# Nanobody designs against an archaeal peroxiredoxin

The target is thioredoxin-dependent peroxiredoxin from a Thermoplasmata archaeon.

Target sequence: MVGAGQPAPDFQEKLQDGTSFRLSSLRGKPVVLYFYPKADTPGCTIEAKGFRDHYSEFQKAGVQIVGVSTDDCPDQQAFATKYGLPFPLVADHGKRVANAYGVLRPTGTAKRVTFFIDPDGAIAEVVDVSDAAQHVERARARYL

Starting nanobody, numbered sequentially rather than by an antibody scheme: EVQLVESGGGLVQAGGSLRLSCVASGITSLSYEMAWYRQPPGNERDWVATIILSKPTYADSVKGRFTVSRDNAKNTLYLQMNSLEPEDTATYYCWDELYEIWGQGTLVTVSS

Folding the sequences together gives this model.
């Protein structure tokens, strides 16, 4: 797993709506890159709703929220639509992003880990806790 | 190689409407963030609108009159321009944030 002080591995993948996204396009802005195991499950829903409920505050602070799971575009889109999620969800179906970050589990799903990425692209902090709500609270404490 | 081609420009009377298209080629999908700019004759390029996912933002001068949208299946970005004014006369460009490229532009002329 990549850690604090290391450059965040760059990637280009599709988002829930099928558009292309590259992490390095967010240079100059702080990024909350959070990994979750599977769209529309209880822990993943708690985490996504937490980021949604504070999204306007993060936008005002200039902080970019990006979610990643190994779900495909249709499943990520269904998740975003069902819960009104306004931020990018990366469809890492090929598991390349989870593997590059060292968070891919043997089950083929991502571990719940959040990376706080500085505007220069370096990882400033890693949140590796099982409690889904803590990922949102740690992001709020750091940036809001 | 990724290329953007704008179309739909032309001559229109004040108060009229036009729809511009920007077709992307050399890619399998549009970029997450795309934008429209315009360059009035003899001036610099000015920002018109940005779309991120499905969320547009607009310059104050066009808000309520212009609508940006896209069709991801067709790799096409649109700009619907209503209630056109002579000050909207410009060459309109689309911008792709991911590839950092411009289209060649399409001229819009609004006569009084």
């Amino acid at each position: 797993m990549v850690g604090a002080g290391q450059p965040a591995p760059d990637f280009q993948e599709k988002l829930q709506d099928g558009t292309s996204f590259r992490l390095s396009s967010l240079r100059g802005k702080p990024v909350v890159l959070y990994f979750y195991p599977k769209a529309d499950t209880p822990g993943c829903t708690i985490e996504a709703k937490g980021f949604r409920d504070h999204y306007s505050e993060f936008q005002k602070a200039g902080v970019q929220i990006v979610g990643v799971s190994t779900d495909d575009c249709p499943d990520q889109q269904a998740f975003a639509t069902k819960y009104g999620l306004p931020f990018p969800l990366v469809a890492d179906h090929g598991k390349r992003v989870a593997n590059a970050y060292g968070v891919l589990r043997p089950t083929g799903t991502a571990k719940r880990v959040t990376f706080f990425i500085d505007p220069d692209g370096a990882i400033a902090e890693v949140v590796d806790v099982s409690d889904a709500a803590q990922h949102v609270e740690r992001a709020r404490a750091r940036y809001l | 190689e990724v290329q953007l081609v704008e179309s739909g420009g032309g001559l229109v009377q004040a108060g009229g409407s036009l729809r511009l298209s920007c077709v992307a080629s050399g890619i399998t999908s549009l970029s997450y963030e795309m934008a429209w700019y315009r360059q009035p004759p003899g001036n610099e390029r000015d920002w018109v609108a940005t779309i991120i996912l499905s969320k547009p933002t607009y310059a104050d001068s066009v808000k309520g009159r212009f609508t940006v949208s896209r069709d991801n299946a067709k790799n096409t970005l649109y700009l619907q321009m209503n209630s056109l004014e002579p000050e909207d006369t410009a060459t309109y460009y689309c911008w792709d944030e991911l590839y950092e490229i411009w289209g060649q532009g399409t001229l819009v002329t609004v006569s009084s």

All structures and outcomes described here are computed predictions, and none comes from a laboratory measurement.

## 1. T28S/T57D

T28S/T57D was predicted to leave the stability of the complex about the same. In the nanobody's CDR1, Thr28 only grazed target Lys14, as did the serine replacing it. Position 57, in CDR2, made no lasting contact as threonine or aspartate. The starting design remained the running best.

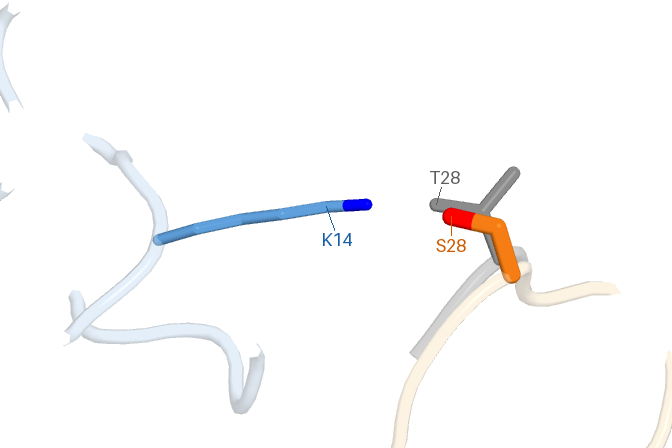
T28S beside target Lys14, with the old side chain gray, the new one orange and target residues blue. In every panel, a dashed line is a polar contact in that particular model; a bond that most other predictions lack is treated as absent in the text.

## 2. Y32F/L98F

Y32F/L98F was predicted to destabilize the complex. In CDR1, Tyr32 had rested against target Leu15, Phe21 and Pro88 and shared a backbone hydrogen bond with Ser20. In CDR3, Leu98 had lain against target Gln12, Ser20 and Arg22, its backbone bonding to Arg22. The variant could not be placed reliably, so either the missing hydroxyl or the bulkier residue 98 might have been responsible.

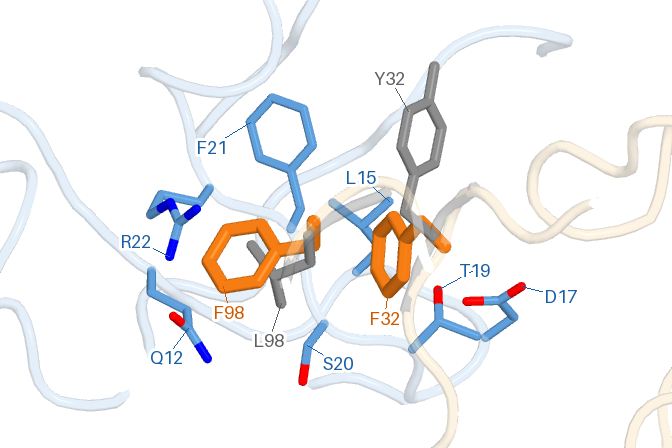
Y32F/L98F overlaid on the earlier pose, near target Gln12, Leu15, Phe21 and Arg22.

## 3. S31N/Y32F

With S31N/Y32F, the prediction was a less stable complex, again without a dependable binding arrangement. Ser31, in CDR1, had brushed target Thr19 and Ser20, where asparagine might need more room. The recurrence of Y32F cast suspicion on phenylalanine, though it was never tested alone.

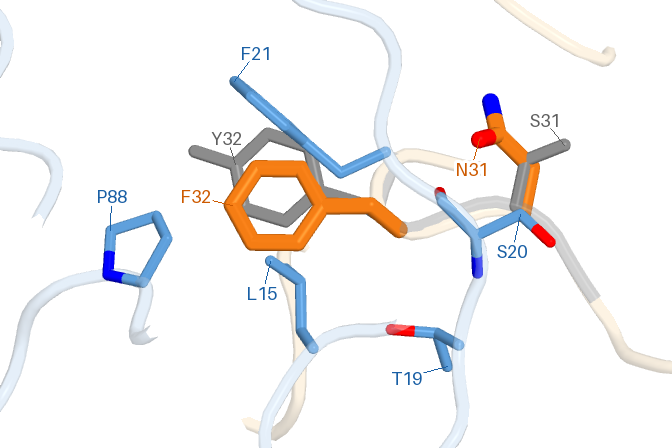
S31N/Y32F overlaid on the earlier pose, near target Leu15, Thr19, Ser20 and Phe21.

## 4. S29V/L98I

S29V/L98I was predicted to destabilize the complex, and its position on the target was uncertain. The nanobody's Ser29 had hydrogen-bonded to target Ser20, and valine has no hydroxyl to offer. Isoleucine kept position 98 hydrophobic but moved its branch nearer the backbone. The two effects could not be separated.

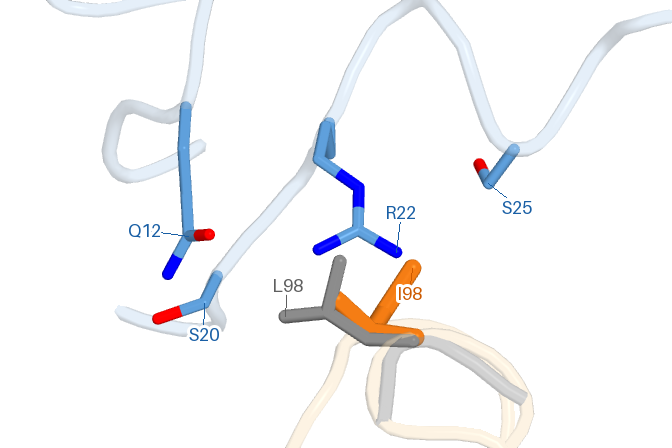
L98I overlaid on the earlier pose, near target Gln12, Ser20 and Arg22.

## 5. Y32W/K55S

Y32W/K55S was predicted to stabilize the complex. Trp32 kept tyrosine's contacts with target Leu15, Phe21 and Pro88 and its backbone bond to Ser20, while also pressing against Ser20 and Leu26. The larger ring probably covered this mostly hydrophobic patch more fully. The nanobody's Ser29 also gained a hydrogen bond to the backbone of target Gly18.

Position 55, in CDR2, had no persistent contact before or after, although an indirect contribution remained possible. Both changes were carried forward as the running best.

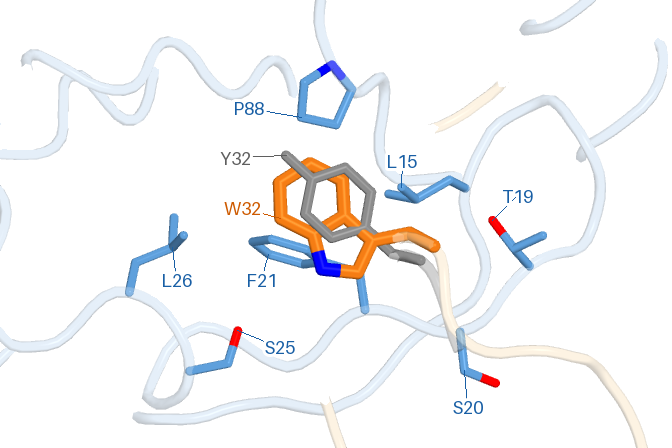
Y32W among target Leu15, Ser20, Phe21, Leu26 and Pro88.

## 6. W32L/Y99R

A large destabilization was predicted for W32L/Y99R, which had no trustworthy placement. Leucine is hydrophobic but offers much less surface than Trp32 had spread over the patch around target Phe21. In CDR3, Tyr99 had hydrogen-bonded to target Gln12. Arginine can donate such bonds too, but differs in shape and charge.

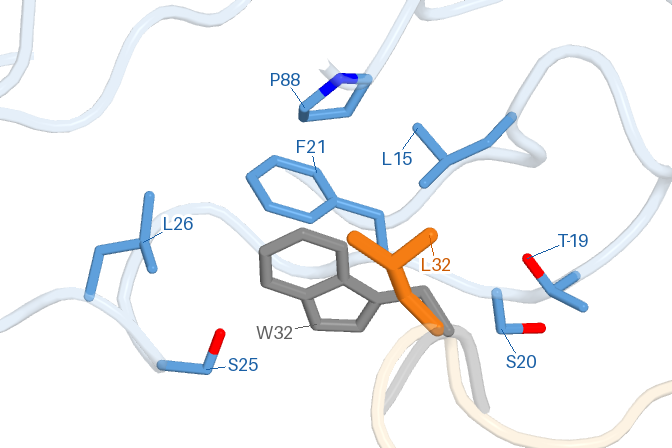
W32L overlaid on the earlier pose, near target Leu15, Phe21, Leu26 and Pro88.

## 7. T28S/W32Y

T28S/W32Y was predicted to destabilize the complex. The restored Tyr32 held onto target Leu15 and Phe21 and the Ser20 backbone bond, but lost tryptophan's packing against Ser20, Leu26 and Pro88. Ser28 still just skimmed target Lys14. Since T28S had appeared harmless in design 1, the smaller ring was the likelier cause, supporting a role for tryptophan in design 5.

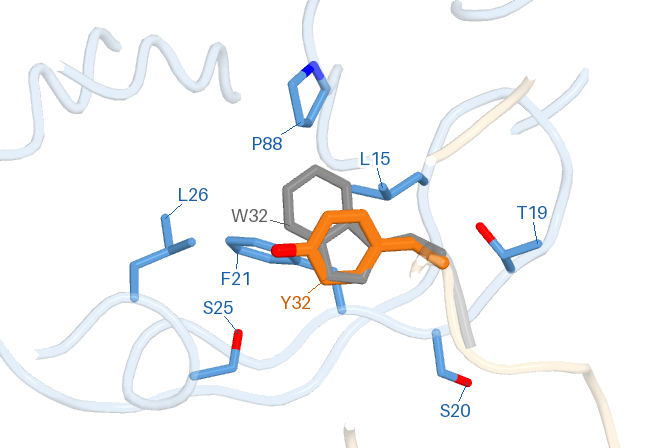
W32Y among target Leu15, Ser20, Phe21, Leu26 and Pro88.

## 8. L98I/E100K

L98I/E100K was predicted to stabilize the complex greatly. In the running best, Leu98 had contacted target Ser20 and Arg22. Ile98 lost the backbone hydrogen bond to Arg22 but lay against both residues and also reached Phe21, the aromatic residue that the nanobody's Trp32 touched. Position 100, in CDR3, made no sustained contact with either charge.

Better hydrophobic packing was a plausible explanation, but the charge reversal could have acted at a distance. L98I had also featured in the less stable design 4, with different companions, so it could not take sole credit. Both changes entered the new running best.

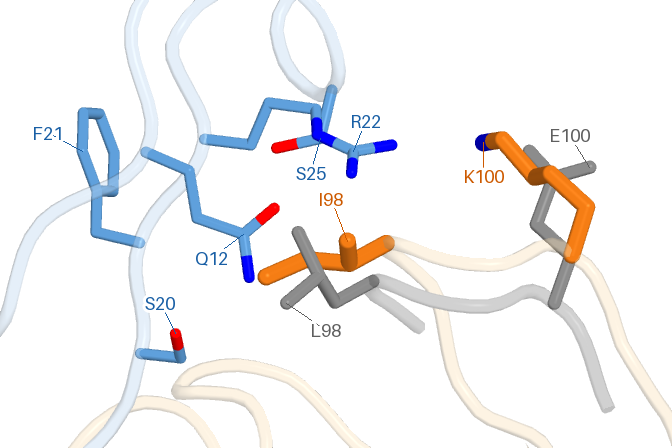
L98I/E100K, with target Ser20, Phe21 and Arg22.

## 9. S29N/L53F

S29N/L53F was predicted to make the complex much less stable, and no reliable pose emerged. The nanobody's Ser29 by now only lightly touched target Lys14, Gly18, Thr19 and Ser20. Leu53, in CDR2, had sat against target Leu15 and Pro88. Both replacements were larger, so crowding at either site was possible.

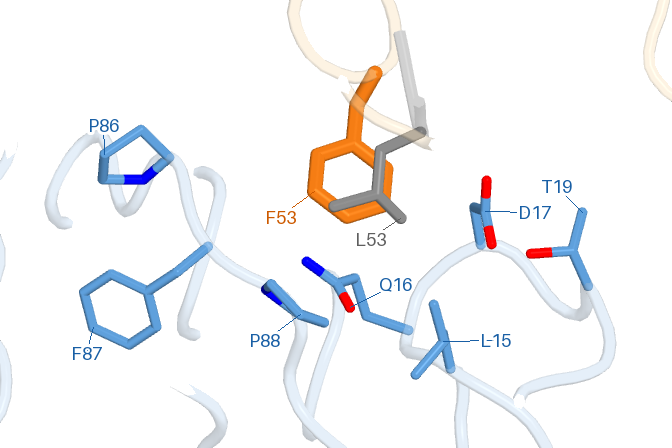
L53F near target Leu15, Pro86, Phe87 and Pro88.

## 10. S31R/Y99R

For S31R/Y99R, the predicted destabilization was large and the docking uncertain. One arginine replaced the nanobody's small Ser31 beside target Thr19 and Ser20, and the other removed the tyrosine that had bonded to target Gln12. Either site may have been unsuited to a long, charged side chain.

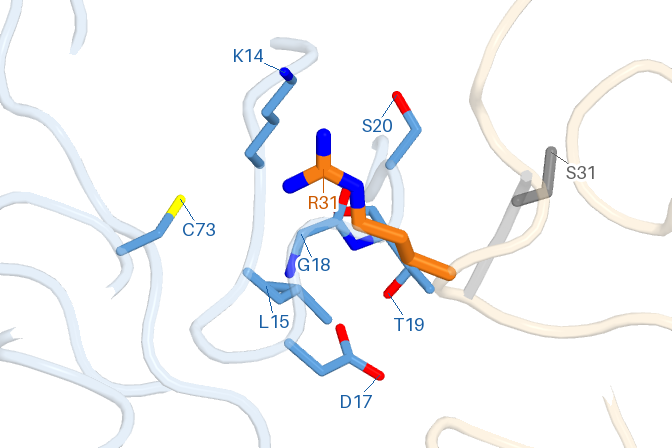
S31R overlaid on the earlier pose, near target Lys14, Thr19 and Ser20.

## 11. L30H/S31D

L30H/S31D was predicted to destabilize the complex severely, leaving no credible arrangement. Leu30, in CDR1, had formed a backbone-to-backbone hydrogen bond with target Ser20. Histidine could in principle keep that bond, so the contacts did not explain the result. An altered loop shape or the new charge at position 31 might have.

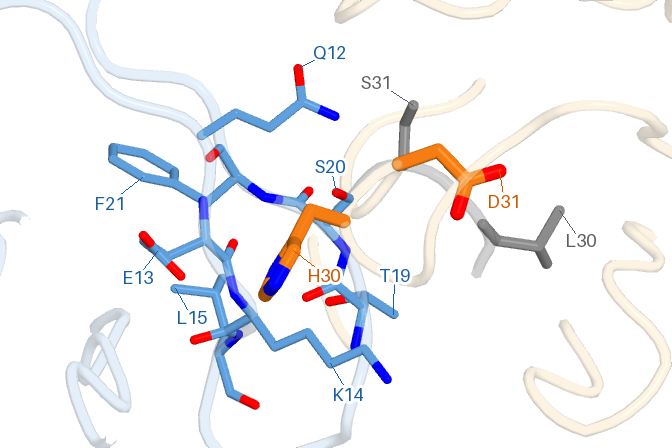
L30H/S31D overlaid on the earlier pose, near target Lys14, Thr19 and Ser20.

## 12. I98Q/Y99T

I98Q/Y99T was predicted to destabilize the complex. Gln98 hydrogen-bonded to target Ser20 and to the backbones of Ser20 and Arg22, and it lay against Phe21, Arg22 and Ser25. The nanobody's Ser29 also settled against target Thr19. Thr99, however, lost tyrosine's bond to target Gln12 and found no other partner.

Extra hydrogen bonds do not guarantee a gain, because polar groups must shed water to form them. That cost, or the loss of Tyr99, may have outweighed the new contacts.

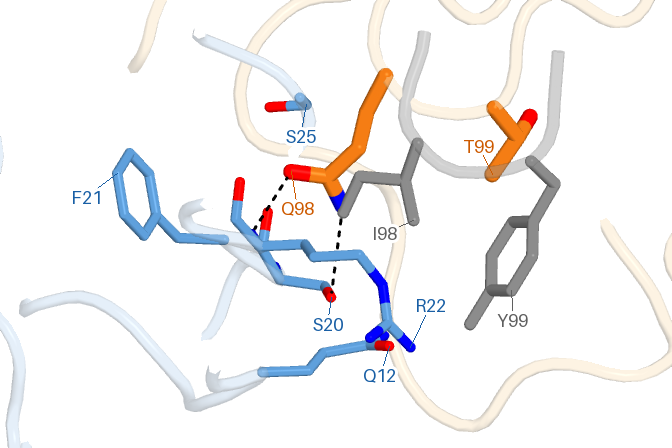
I98Q/Y99T with target Gln12, Ser20, Phe21, Arg22 and Ser25.

## 13. W32V/Y99D

The complex was predicted to be far less stable with W32V/Y99D, and its geometry was unresolved. Valine was probably too small to cover the target surface from Leu15 to Leu26 as Trp32 had. Aspartate, much shorter than Tyr99, may not have reached target Gln12.

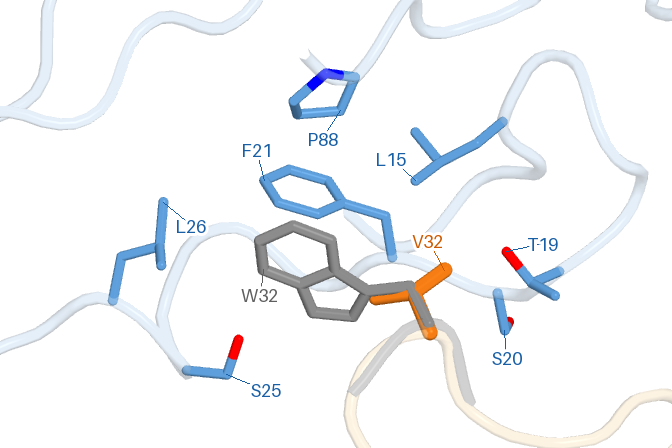
W32V overlaid on the earlier pose, near target Leu15, Phe21, Leu26 and Pro88.

## 14. S29K/L53W

S29K/L53W was predicted to destabilize the complex sharply, with no convincing placement. Lysine brought a positive charge to a nanobody position near target Lys14. Tryptophan may have overfilled the space Leu53 occupied against target Leu15 and Pro88. As in design 9, both positions grew together, leaving the cause open.

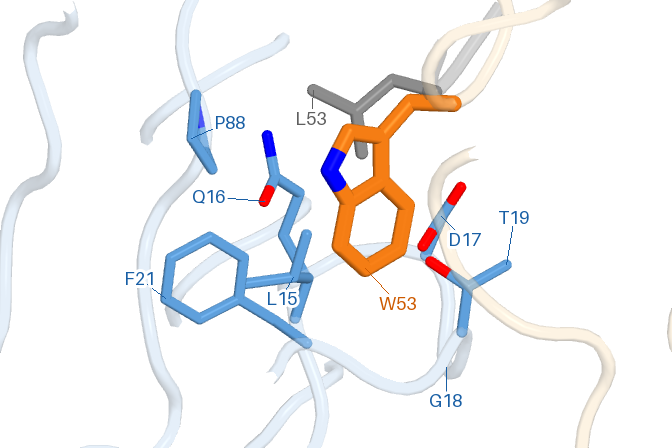
L53W overlaid on the earlier pose, near target Leu15, Phe21 and Pro88.

## 15. S31R/E97Y

S31R/E97Y brought a large predicted destabilization and could not be docked dependably. Glu97, in CDR3, had made only slight contact with target Ser25, so its contacts explained little. Arginine at position 31, beside target Thr19 and Ser20, was shared with design 10, making it a reasonable but unproven suspect.

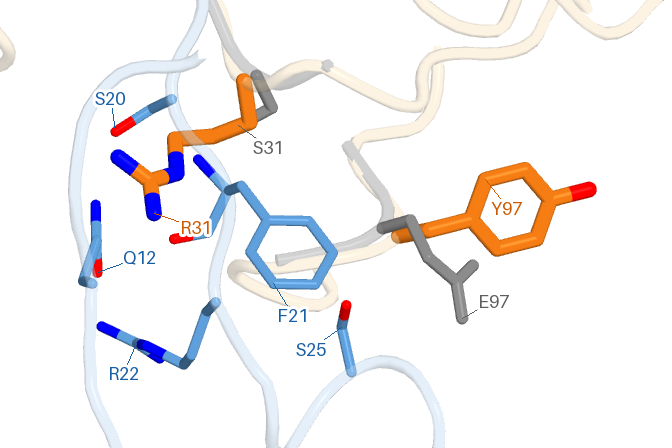
S31R/E97Y overlaid on the earlier pose, with target Ser20, Arg22 and Ser25.

## 16. L30D/S31V

L30D/S31V was predicted to leave the complex much less stable, with an ill-defined pose. It put a charge at nanobody position 30 and a branched side chain at 31. Either might have disturbed the stretch of CDR1 whose backbone had paired with target Ser20.

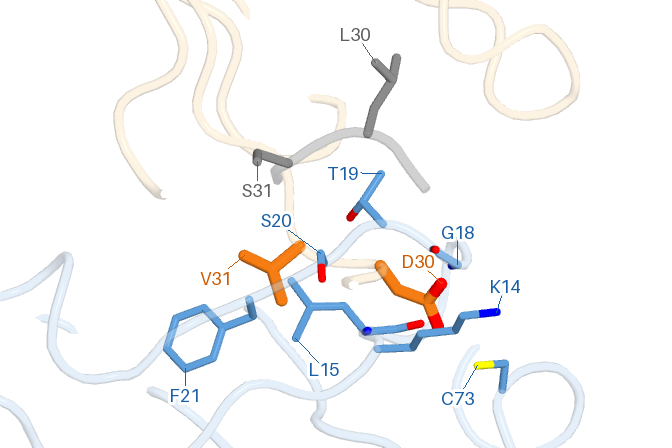
L30D/S31V overlaid on the earlier pose, near target Lys14, Thr19 and Ser20.

## 17. L30Y/S31H

A strong destabilization was predicted for L30Y/S31H, and the nanobody's placement was unreliable. Rings replaced Leu30 and Ser31 next to target Thr19 and Ser20. As in designs 11 and 16, the backbone pairing may have depended on the local shape these side chains supported.

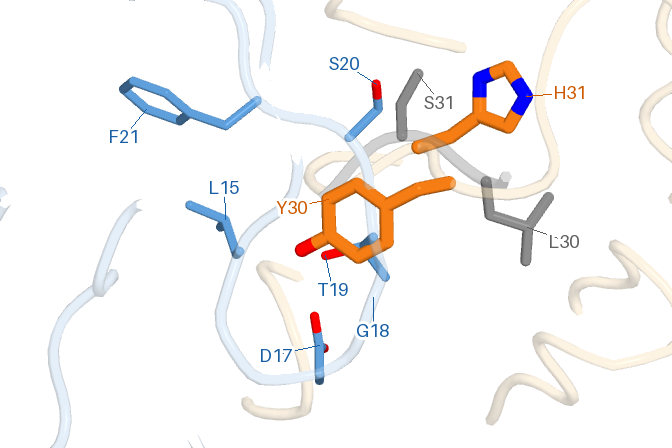
L30Y/S31H overlaid on the earlier pose, near target Gly18, Thr19 and Ser20.

## 18. S29Q/S31G

S29Q/S31G was predicted to destabilize the complex heavily, again with no secure pose. Both nanobody serines had only brushed the target around Thr19 and Ser20, so lost contacts hardly accounted for this. Glutamine added bulk and glycine added flexibility, either of which could have unsettled CDR1.

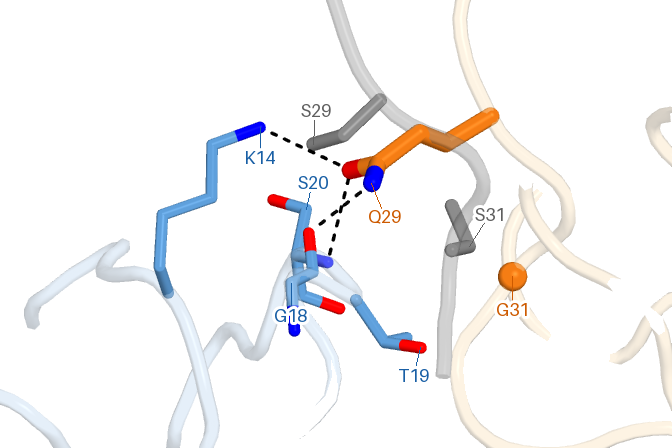
S29Q/S31G near target Lys14, Gly18, Thr19 and Ser20.

## What the target wants from a binder

The best overall was design 8, carrying Y32W/K55S/L98I/E100K. Its complex was predicted to be far more stable than the starting one, with moderate confidence in the modelled interface.

Final sequence: EVQLVESGGGLVQAGGSLRLSCVASGITSLSWEMAWYRQPPGNERDWVATIILSSPTYADSVKGRFTVSRDNAKNTLYLQMNSLEPEDTATYYCWDEIYKIWGQGTLVTVSS

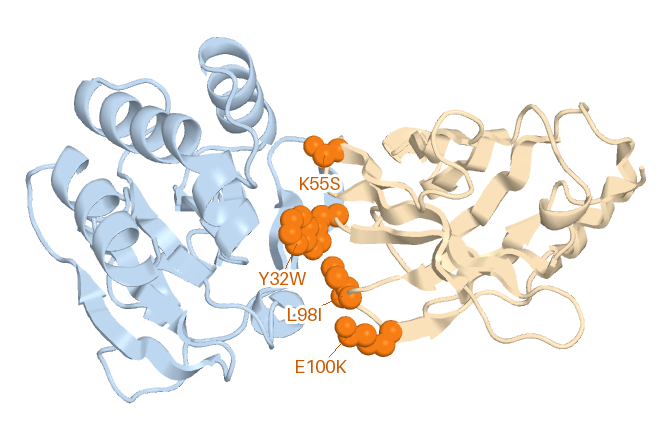
The whole final complex, with the target pale blue, the nanobody pale orange and side chains that differ from the start as orange spheres.

The predictions favored a large aromatic side chain at nanobody position 32, where tryptophan covered target Leu15, Phe21, Leu26 and Pro88. Around it, they favored a mid-sized aliphatic leucine at 53 against target Leu15 and Pro88, a hydrophobic isoleucine at 98 along target Ser20, Phe21 and Arg22, and tyrosine at 99 to hydrogen-bond with target Gln12. The backbones of nanobody Leu30 and Trp32 paired with target Ser20.

The predictions argued against shrinking residue 32, putting a ring at 53 or replacing Tyr99. They also favored leaving Ser29, Leu30 and Ser31 alone, since every design that altered them was predicted to be less stable, even though the serines touched the target only lightly. All changes were made in pairs, so these preferences for individual positions remain inferences.